# Swapping side chains on a minibinder for a putative Bacteroidota endonuclease

The target was a putative endonuclease from Bacteroidota.

Target sequence: MSQYNFFTYILTNYNKTVLYTGVTNDLNQRLYEHYFGVAQGESFTSKYKCYYLIWFERHQFINHAIEREKEIKGWTREKKVKLIEQENPNWDFLNKEIMEWPPIFTD

Starting minibinder: MLEELKSVLAEMKRQFAIAKQSEDPGERARIFRKLIDLADKFRALLEALKKQGMAEKVRPVEDEFDRLMNEILDFEMSLQ

The predicted pose of the binder on its target:
Amino acid sequence: MSQYNFFTYILTNYNKTVLYTGVTNDLNQRLYEHYFGVAQGESFTSKYKCYYLIWFERHQFINHAIEREKEIKGWTREKKVKLIEQENPNWDFLNKEIMEWPPIFTD
Amino acid sequence: MLEELKSVLAEMKRQFAIAKQSEDPGERARIFRKLIDLADKFRALLEALKKQGMAEKVRPVEDEFDRLMNEILDFEMSLQ
Repeated sequence: MSQYNFFTYILTNYNKTVLYTGVTNDLNQRLYEHYFGVAQGESFTSKYKCYYLIWFERHQFINHAIEREKEIKGWTREKKVKLIEQENPNWDFLNKEIMEWPPIFTD
Repeated sequence: MLEELKSVLAEMKRQFAIAKQSEDPGERARIFRKLIDLADKFRALLEALKKQGMAEKVRPVEDEFDRLMNEILDFEMSLQ
């Protein structure tokens, strides 16, 4: 048993038309996975490039983070927007607070 | 146009269900391309309906679309 660091988070694309909700035990790693996981060719990840972080919330317990993710995924768009704007009213991309931005290949 | 909007979403759901059950990467790729086209059509219809003052009527369908987009992105990421 180590750290109790779990995150529920919301990503968007550059034009802010898609809102993606996820959960992770390592937000830094997960953001790199979203960025480098963009598929080539004609795919949804290639089309939308939904890797810009706009909201996140830390949870001590994994089940709380998962329950929060499921709750947010079920919300209307309007309710998600209200949550985001409460803490991030300018819709700033928060990636550089969590990771090196723009990412560089360090593998 | 509202019925067409709902019809496009229903077709997206049907195609995504096929993709989730498929074990053929080529079939999945073809379905994802179709889903992109359907999503583009959905957004065009949605925008047109909003310009006609129907924003409140389309909101439930738009919310369903947003959730479906999340599911499709989740699924495609899981394949990598």

All structures and binding outcomes described here were computed, and none was measured.

## Phenylalanine in place of Ile72

The first mutant, with phenylalanine in place of the binder's Ile72, scored below the starting design, which remained the working design. Both side chains reached from helix 3 to the target's Phe44, but the mutant lost contacts made by binder residues Leu35, Met77 and Gln80. The larger ring may have nudged the interface apart.

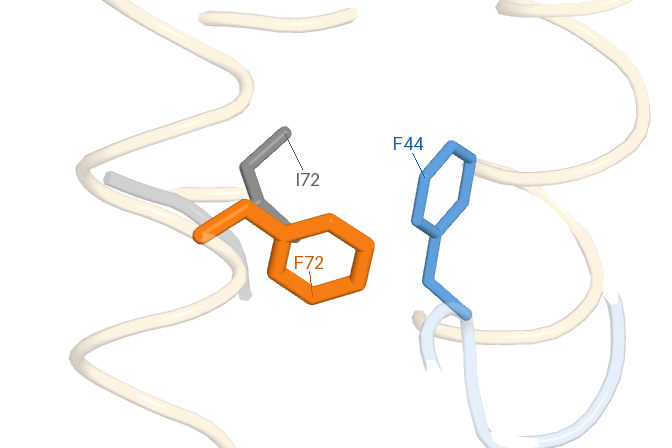
Phenylalanine (orange) in place of Ile72 (gray), with the target's Phe44 in blue. Only one of the repeated predictions is pictured each time, with dashes for its possible hydrogen bonds; the description keeps to bonds found in a majority of the models.

## Tryptophan in place of Asp40 and Ile72

Putting tryptophan in place of both Asp40 and Ile72 was computed to be highly unfavorable. Asp40, on helix 2, had formed a salt bridge with the target's Lys47, while Ile72 lay against its Phe44. The discarded mutant could not be placed reliably on the target, so excess bulk is only a guess at the cause.

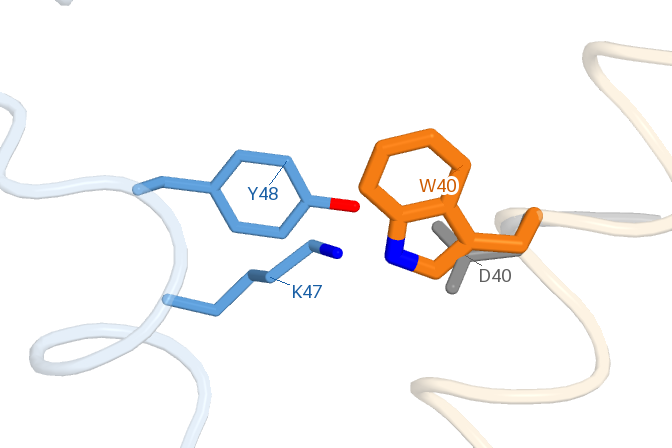
Tryptophan in place of Asp40, overlaid on the earlier pose beside target residues Lys47 and Tyr48.

## Leucine in place of Met77

With leucine in place of Met77, the mutant scored about level with the working design. Either hydrophobic side chain rested against the target's Thr45, suggesting some tolerance at this end of helix 3. Methionine stayed.

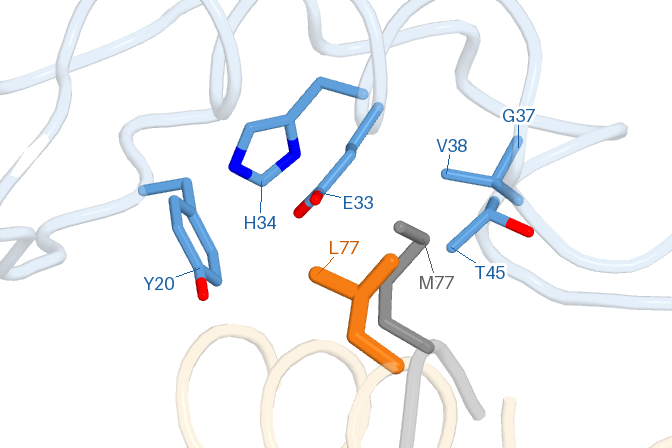
Leucine in place of Met77, near target residues including His34 and Thr45.

## Glutamate in place of Asp40, glutamine in place of Asn70

A mutant with glutamate in place of Asp40 and glutamine in place of Asn70 scored above the working design and replaced it. Each swap lengthened a side chain by one carbon. Glu40 gave up the salt bridge, instead leaning on the target's Lys47 and hydrogen bonding to its Tyr48.

Gln70 lost a hydrogen bond to the target backbone at Leu19, kept the one at Thr21, and spread its packing from target Tyr20 to Thr21 and Lys73. That extra reach may have helped, though the swaps were made together.

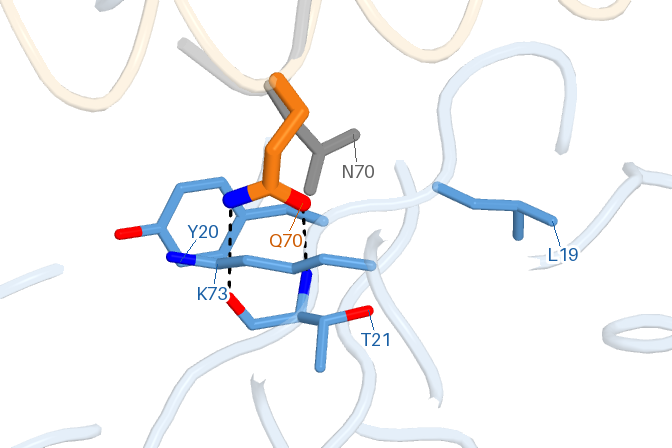
Glutamine in place of Asn70, with target residues Leu19, Tyr20, Thr21 and Lys73.

## Leucine in place of Ala39, lysine in place of Arg43

Leucine in place of Ala39, paired with lysine in place of Arg43, scored far below the working design and was dropped. On helix 2, Ala39 had only grazed the target's Phe44 and Tyr48, and Arg43 its Thr17. No trustworthy arrangement emerged for the mutant, leaving the loss unexplained.

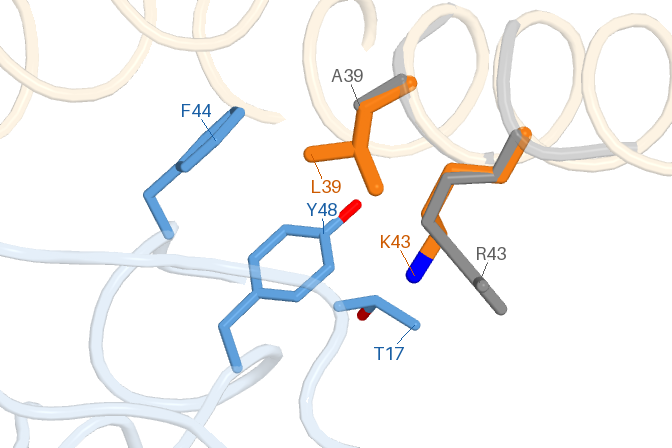
Leucine in place of Ala39 and lysine in place of Arg43, overlaid on the earlier pose near target Thr17, Phe44 and Tyr48.

## Lysine in place of Arg33, aspartate in place of Glu76

Introducing lysine in place of Arg33 and aspartate in place of Glu76 left the prediction essentially unchanged. Lys33 let go of the target's Glu42. Asp76 no longer touched target Ser43 but retained the hydrogen bonds to Phe44 and Thr45, so the shorter acid apparently sufficed here. Neither swap was kept.

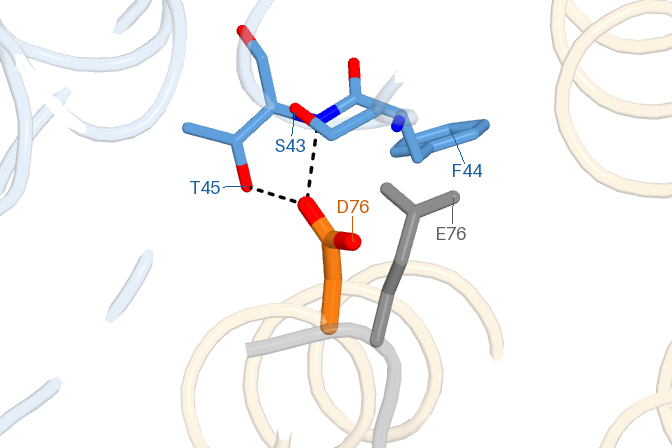
Aspartate in place of Glu76, beside the target's Ser43, Phe44 and Thr45.

## Histidine in place of Arg67

Histidine in place of Arg67 was computed to be favorable and joined the working design. The arginine, on helix 3, had merely brushed target residues Lys73 through Trp75, whereas histidine hydrogen bonded to the backbone of Trp75. A compact polar ring probably suited this stretch better than a long, flexible, positively charged chain.

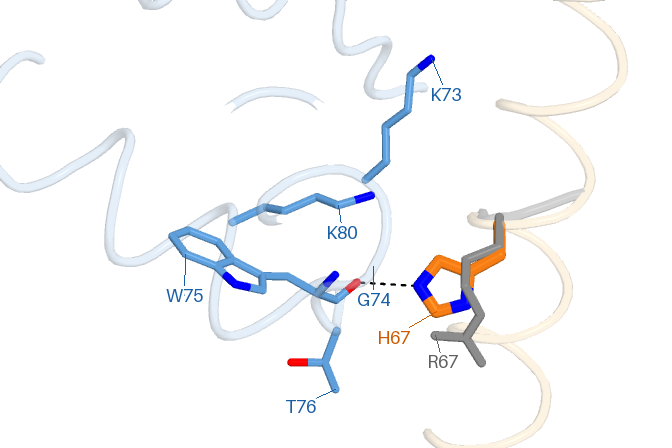
Histidine in place of Arg67, near target residues including Lys73, Gly74 and Trp75.

## Aspartate in place of Ala39, glutamine in place of Arg43

The next mutant carried aspartate in place of Ala39 and glutamine in place of Arg43, and it scored above the working design. Both swaps were carried forward.

Where alanine had hardly reached the target, Asp39 pressed against its Phe44 and Tyr48, formed a salt bridge with Lys47 and hydrogen bonded to Tyr48. A carboxylate is a natural partner for a lysine amine and a tyrosine hydroxyl. Gln43 only skimmed that tyrosine, although its contribution cannot be separated from the aspartate's.

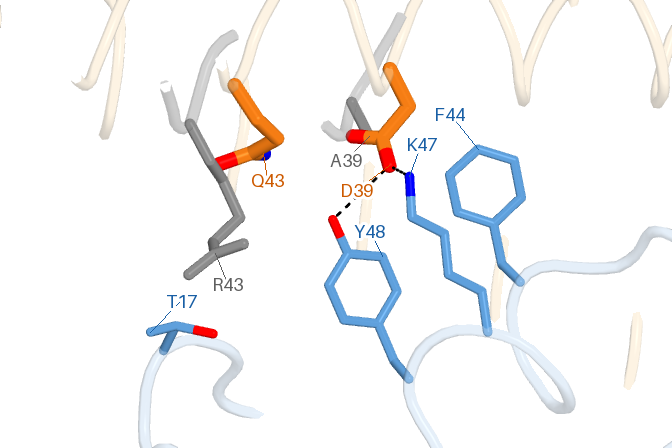
Aspartate in place of Ala39 and glutamine in place of Arg43, with target Thr17, Phe44, Lys47 and Tyr48.

## Phenylalanine in place of Asp39

Phenylalanine in place of the new Asp39 scored far below the working design, so aspartate stayed. The ring still touched the target's Phe44 and Tyr48 and even reached Val18, but the salt bridge and hydrogen bond disappeared. Binder residues Met69 and Leu73 also lost some packing. Added hydrophobic surface seemed a poor substitute for matched polar partners.

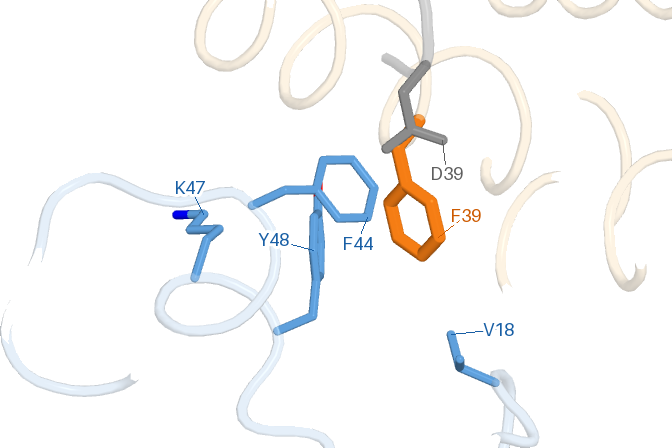
Phenylalanine in place of Asp39, among target residues Val18, Phe44, Lys47 and Tyr48.

## Phenylalanine in place of Leu35, leucine in place of Asp63

Together, phenylalanine in place of Leu35 and leucine in place of Asp63 were computed to be strongly unfavorable, and neither was retained. Phe35 still met the target's Phe44, but the binder's nearby Asp39 lost its salt bridge. On helix 3, Asp63 had sat against target Thr76 and hydrogen bonded to the backbone of Arg77, a bond that leucine's side chain cannot make. Either disruption could have mattered.

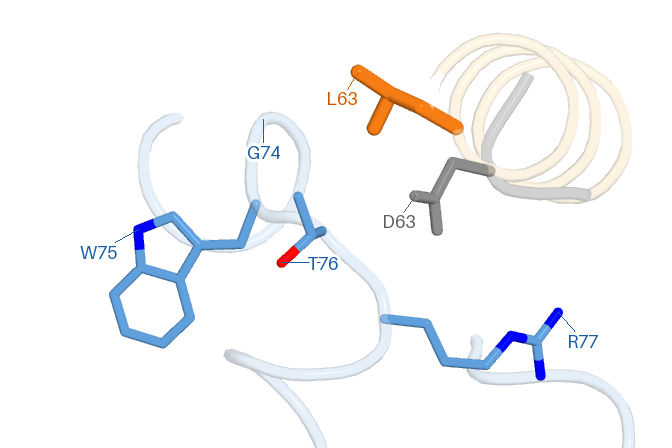
Leucine in place of Asp63, alongside target residues Gly74 through Arg77.

## Valine in place of Met69, histidine in place of Ile72

With valine in place of Met69 and histidine in place of Ile72, the mutant scored far below the working design and was set aside. Methionine had spanned the target's Phe44 and Tyr48, while the shorter valine reached only Phe44. His72 kept its contact with that ring but brought polar atoms to it. Both swaps plausibly weakened the hydrophobic cover over these aromatics.

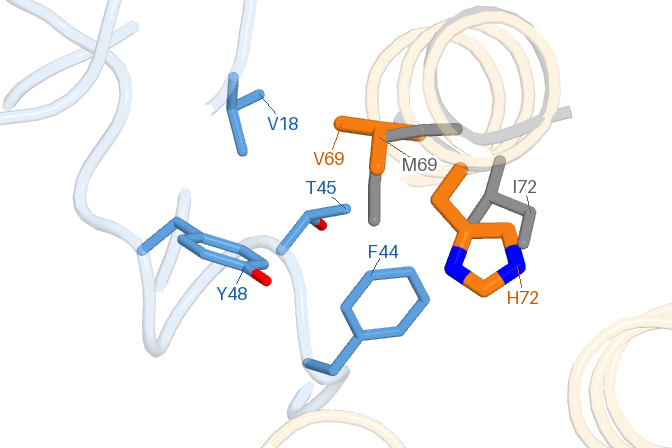
Valine in place of Met69 and histidine in place of Ile72, with target Val18, Phe44, Thr45 and Tyr48.

## Valine in place of Asp37, aspartate in place of Glu76

Combining valine in place of Asp37 with aspartate in place of Glu76 was computed to be very unfavorable, and the working design stood. Position 37 had no lasting target contact before or after. Asp76 held its hydrogen bonds but no longer packed against target Thr45, and the binder's Asp39 lost its salt bridge.

Asp76 had been tolerated earlier, so valine's poor fit in helices may have contributed. The surrounding sequence differed, however, and neither swap can be singled out.

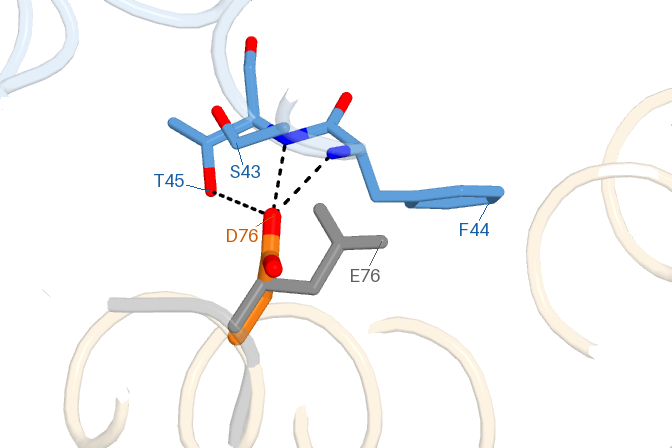
Aspartate in place of Glu76, with target residues Ser43, Phe44 and Thr45.

## Tyrosine in place of Leu35

Tyrosine in place of Leu35 scored below the working design, which kept its leucine. Tyr35 still touched the target's Phe44, but packing around that ring shifted: binder residues Phe16, Ala19 and Ile31 gained contact while Ile36 and Asp39 lost it. As with phenylalanine here, aromatic bulk may have unsettled helix 2.

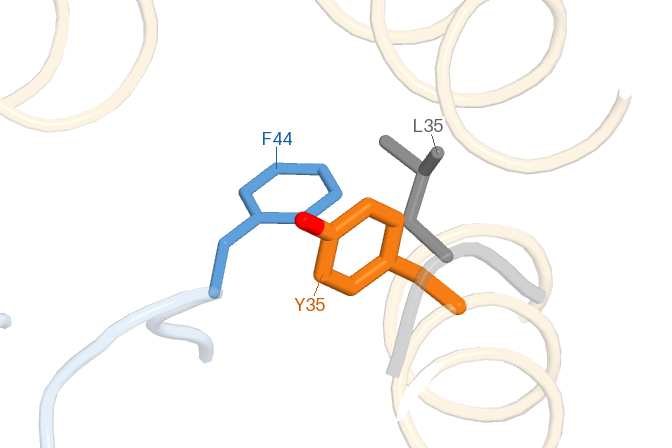
Tyrosine in place of Leu35, next to the target's Phe44.

## Aspartate in place of Ile36

A swap to aspartate in place of Ile36 was computed to be unfavorable and was not adopted. Isoleucine had lain along the target's Glu42, Ser43 and Phe44. Aspartate traded that for a salt bridge with target Lys47, while the binder's Leu73 and Glu76 also lost packing against Phe44. The charge pair apparently could not repay the lost cover.

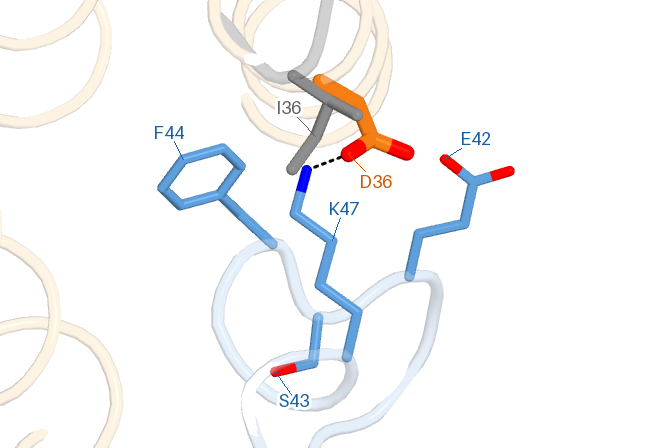
Aspartate in place of Ile36, near target Glu42, Ser43, Phe44 and Lys47.

## Aspartate in place of Glu62, tyrosine in place of Met69

The mutant with aspartate in place of Glu62 and tyrosine in place of Met69 scored far below the working design and went no further. Position 62 lost only a marginal contact with target Arg77. Tyr69 added the target's Val18, Thr45 and Cys50 to methionine's partners, but binder residues Phe32 and Leu73 came away from target Phe44. The rigid ring may have gained its contacts at its neighbors' expense.

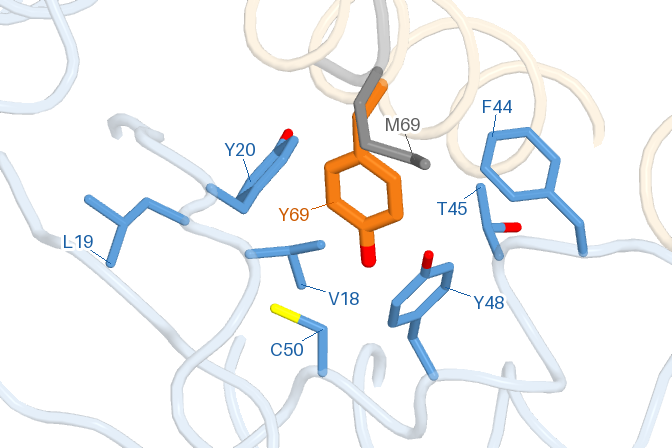
Tyrosine in place of Met69, among target residues including Val18, Phe44, Thr45, Tyr48 and Cys50.

## Aspartate in place of Glu40

Restoring aspartate in place of Glu40 was computed to be favorable, and the swap was kept. By now glutamate scarcely touched the target's Lys47, whereas aspartate re-formed the salt bridge, presumably because the shorter chain positioned its charge better. This hints that Gln70 drove the earlier paired gain.

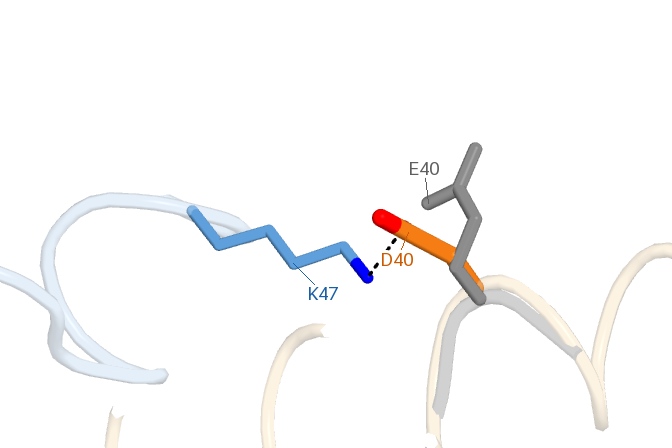
Aspartate in place of Glu40, beside the target's Lys47.

## The resulting design

That mutant was the best overall and scored far above the start. It carried aspartate in place of Ala39, glutamine in place of Arg43, histidine in place of Arg67 and glutamine in place of Asn70, and its interface was predicted with confidence.

Final sequence: MLEELKSVLAEMKRQFAIAKQSEDPGERARIFRKLIDLDDKFQALLEALKKQGMAEKVRPVEDEFDHLMQEILDFEMSLQ

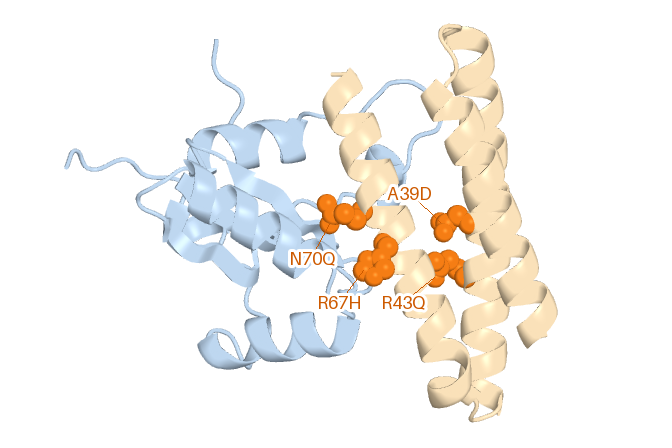
The whole final complex, with the target pale blue, the binder pale orange and side chains that differ from the start as orange spheres.

## What this target wants from a binder

The predictions favor a hydrophobic cradle around the target's Phe44, built from the binder's aliphatic Leu35, Ile36, Met69, Ile72 and Leu73, with Met12 and Phe32 alongside. Next to it, they favor short acids at binder positions 39 and 40 to pair with target Lys47, with Asp39 and Gln43 hydrogen bonding to target Tyr48.

Along helix 3, they favor polar side chains that reach the target's backbone. In the final model, binder Asp63 bonded to target Arg77, His67 to target Lys73 (earlier Trp75), Gln70 to target Thr21, and Glu76 to target Phe44 and Thr45. The binder's Asp66 and Asp74 added salt bridges but were never varied.

The predictions argue against aromatics at binder positions 35, 39 and 72 and an acid at 36. On the weaker evidence of paired swaps, they also discourage valine or tyrosine at 69 and leucine at 63. New contacts tended not to pay when they disturbed the existing packing around the target's Phe44.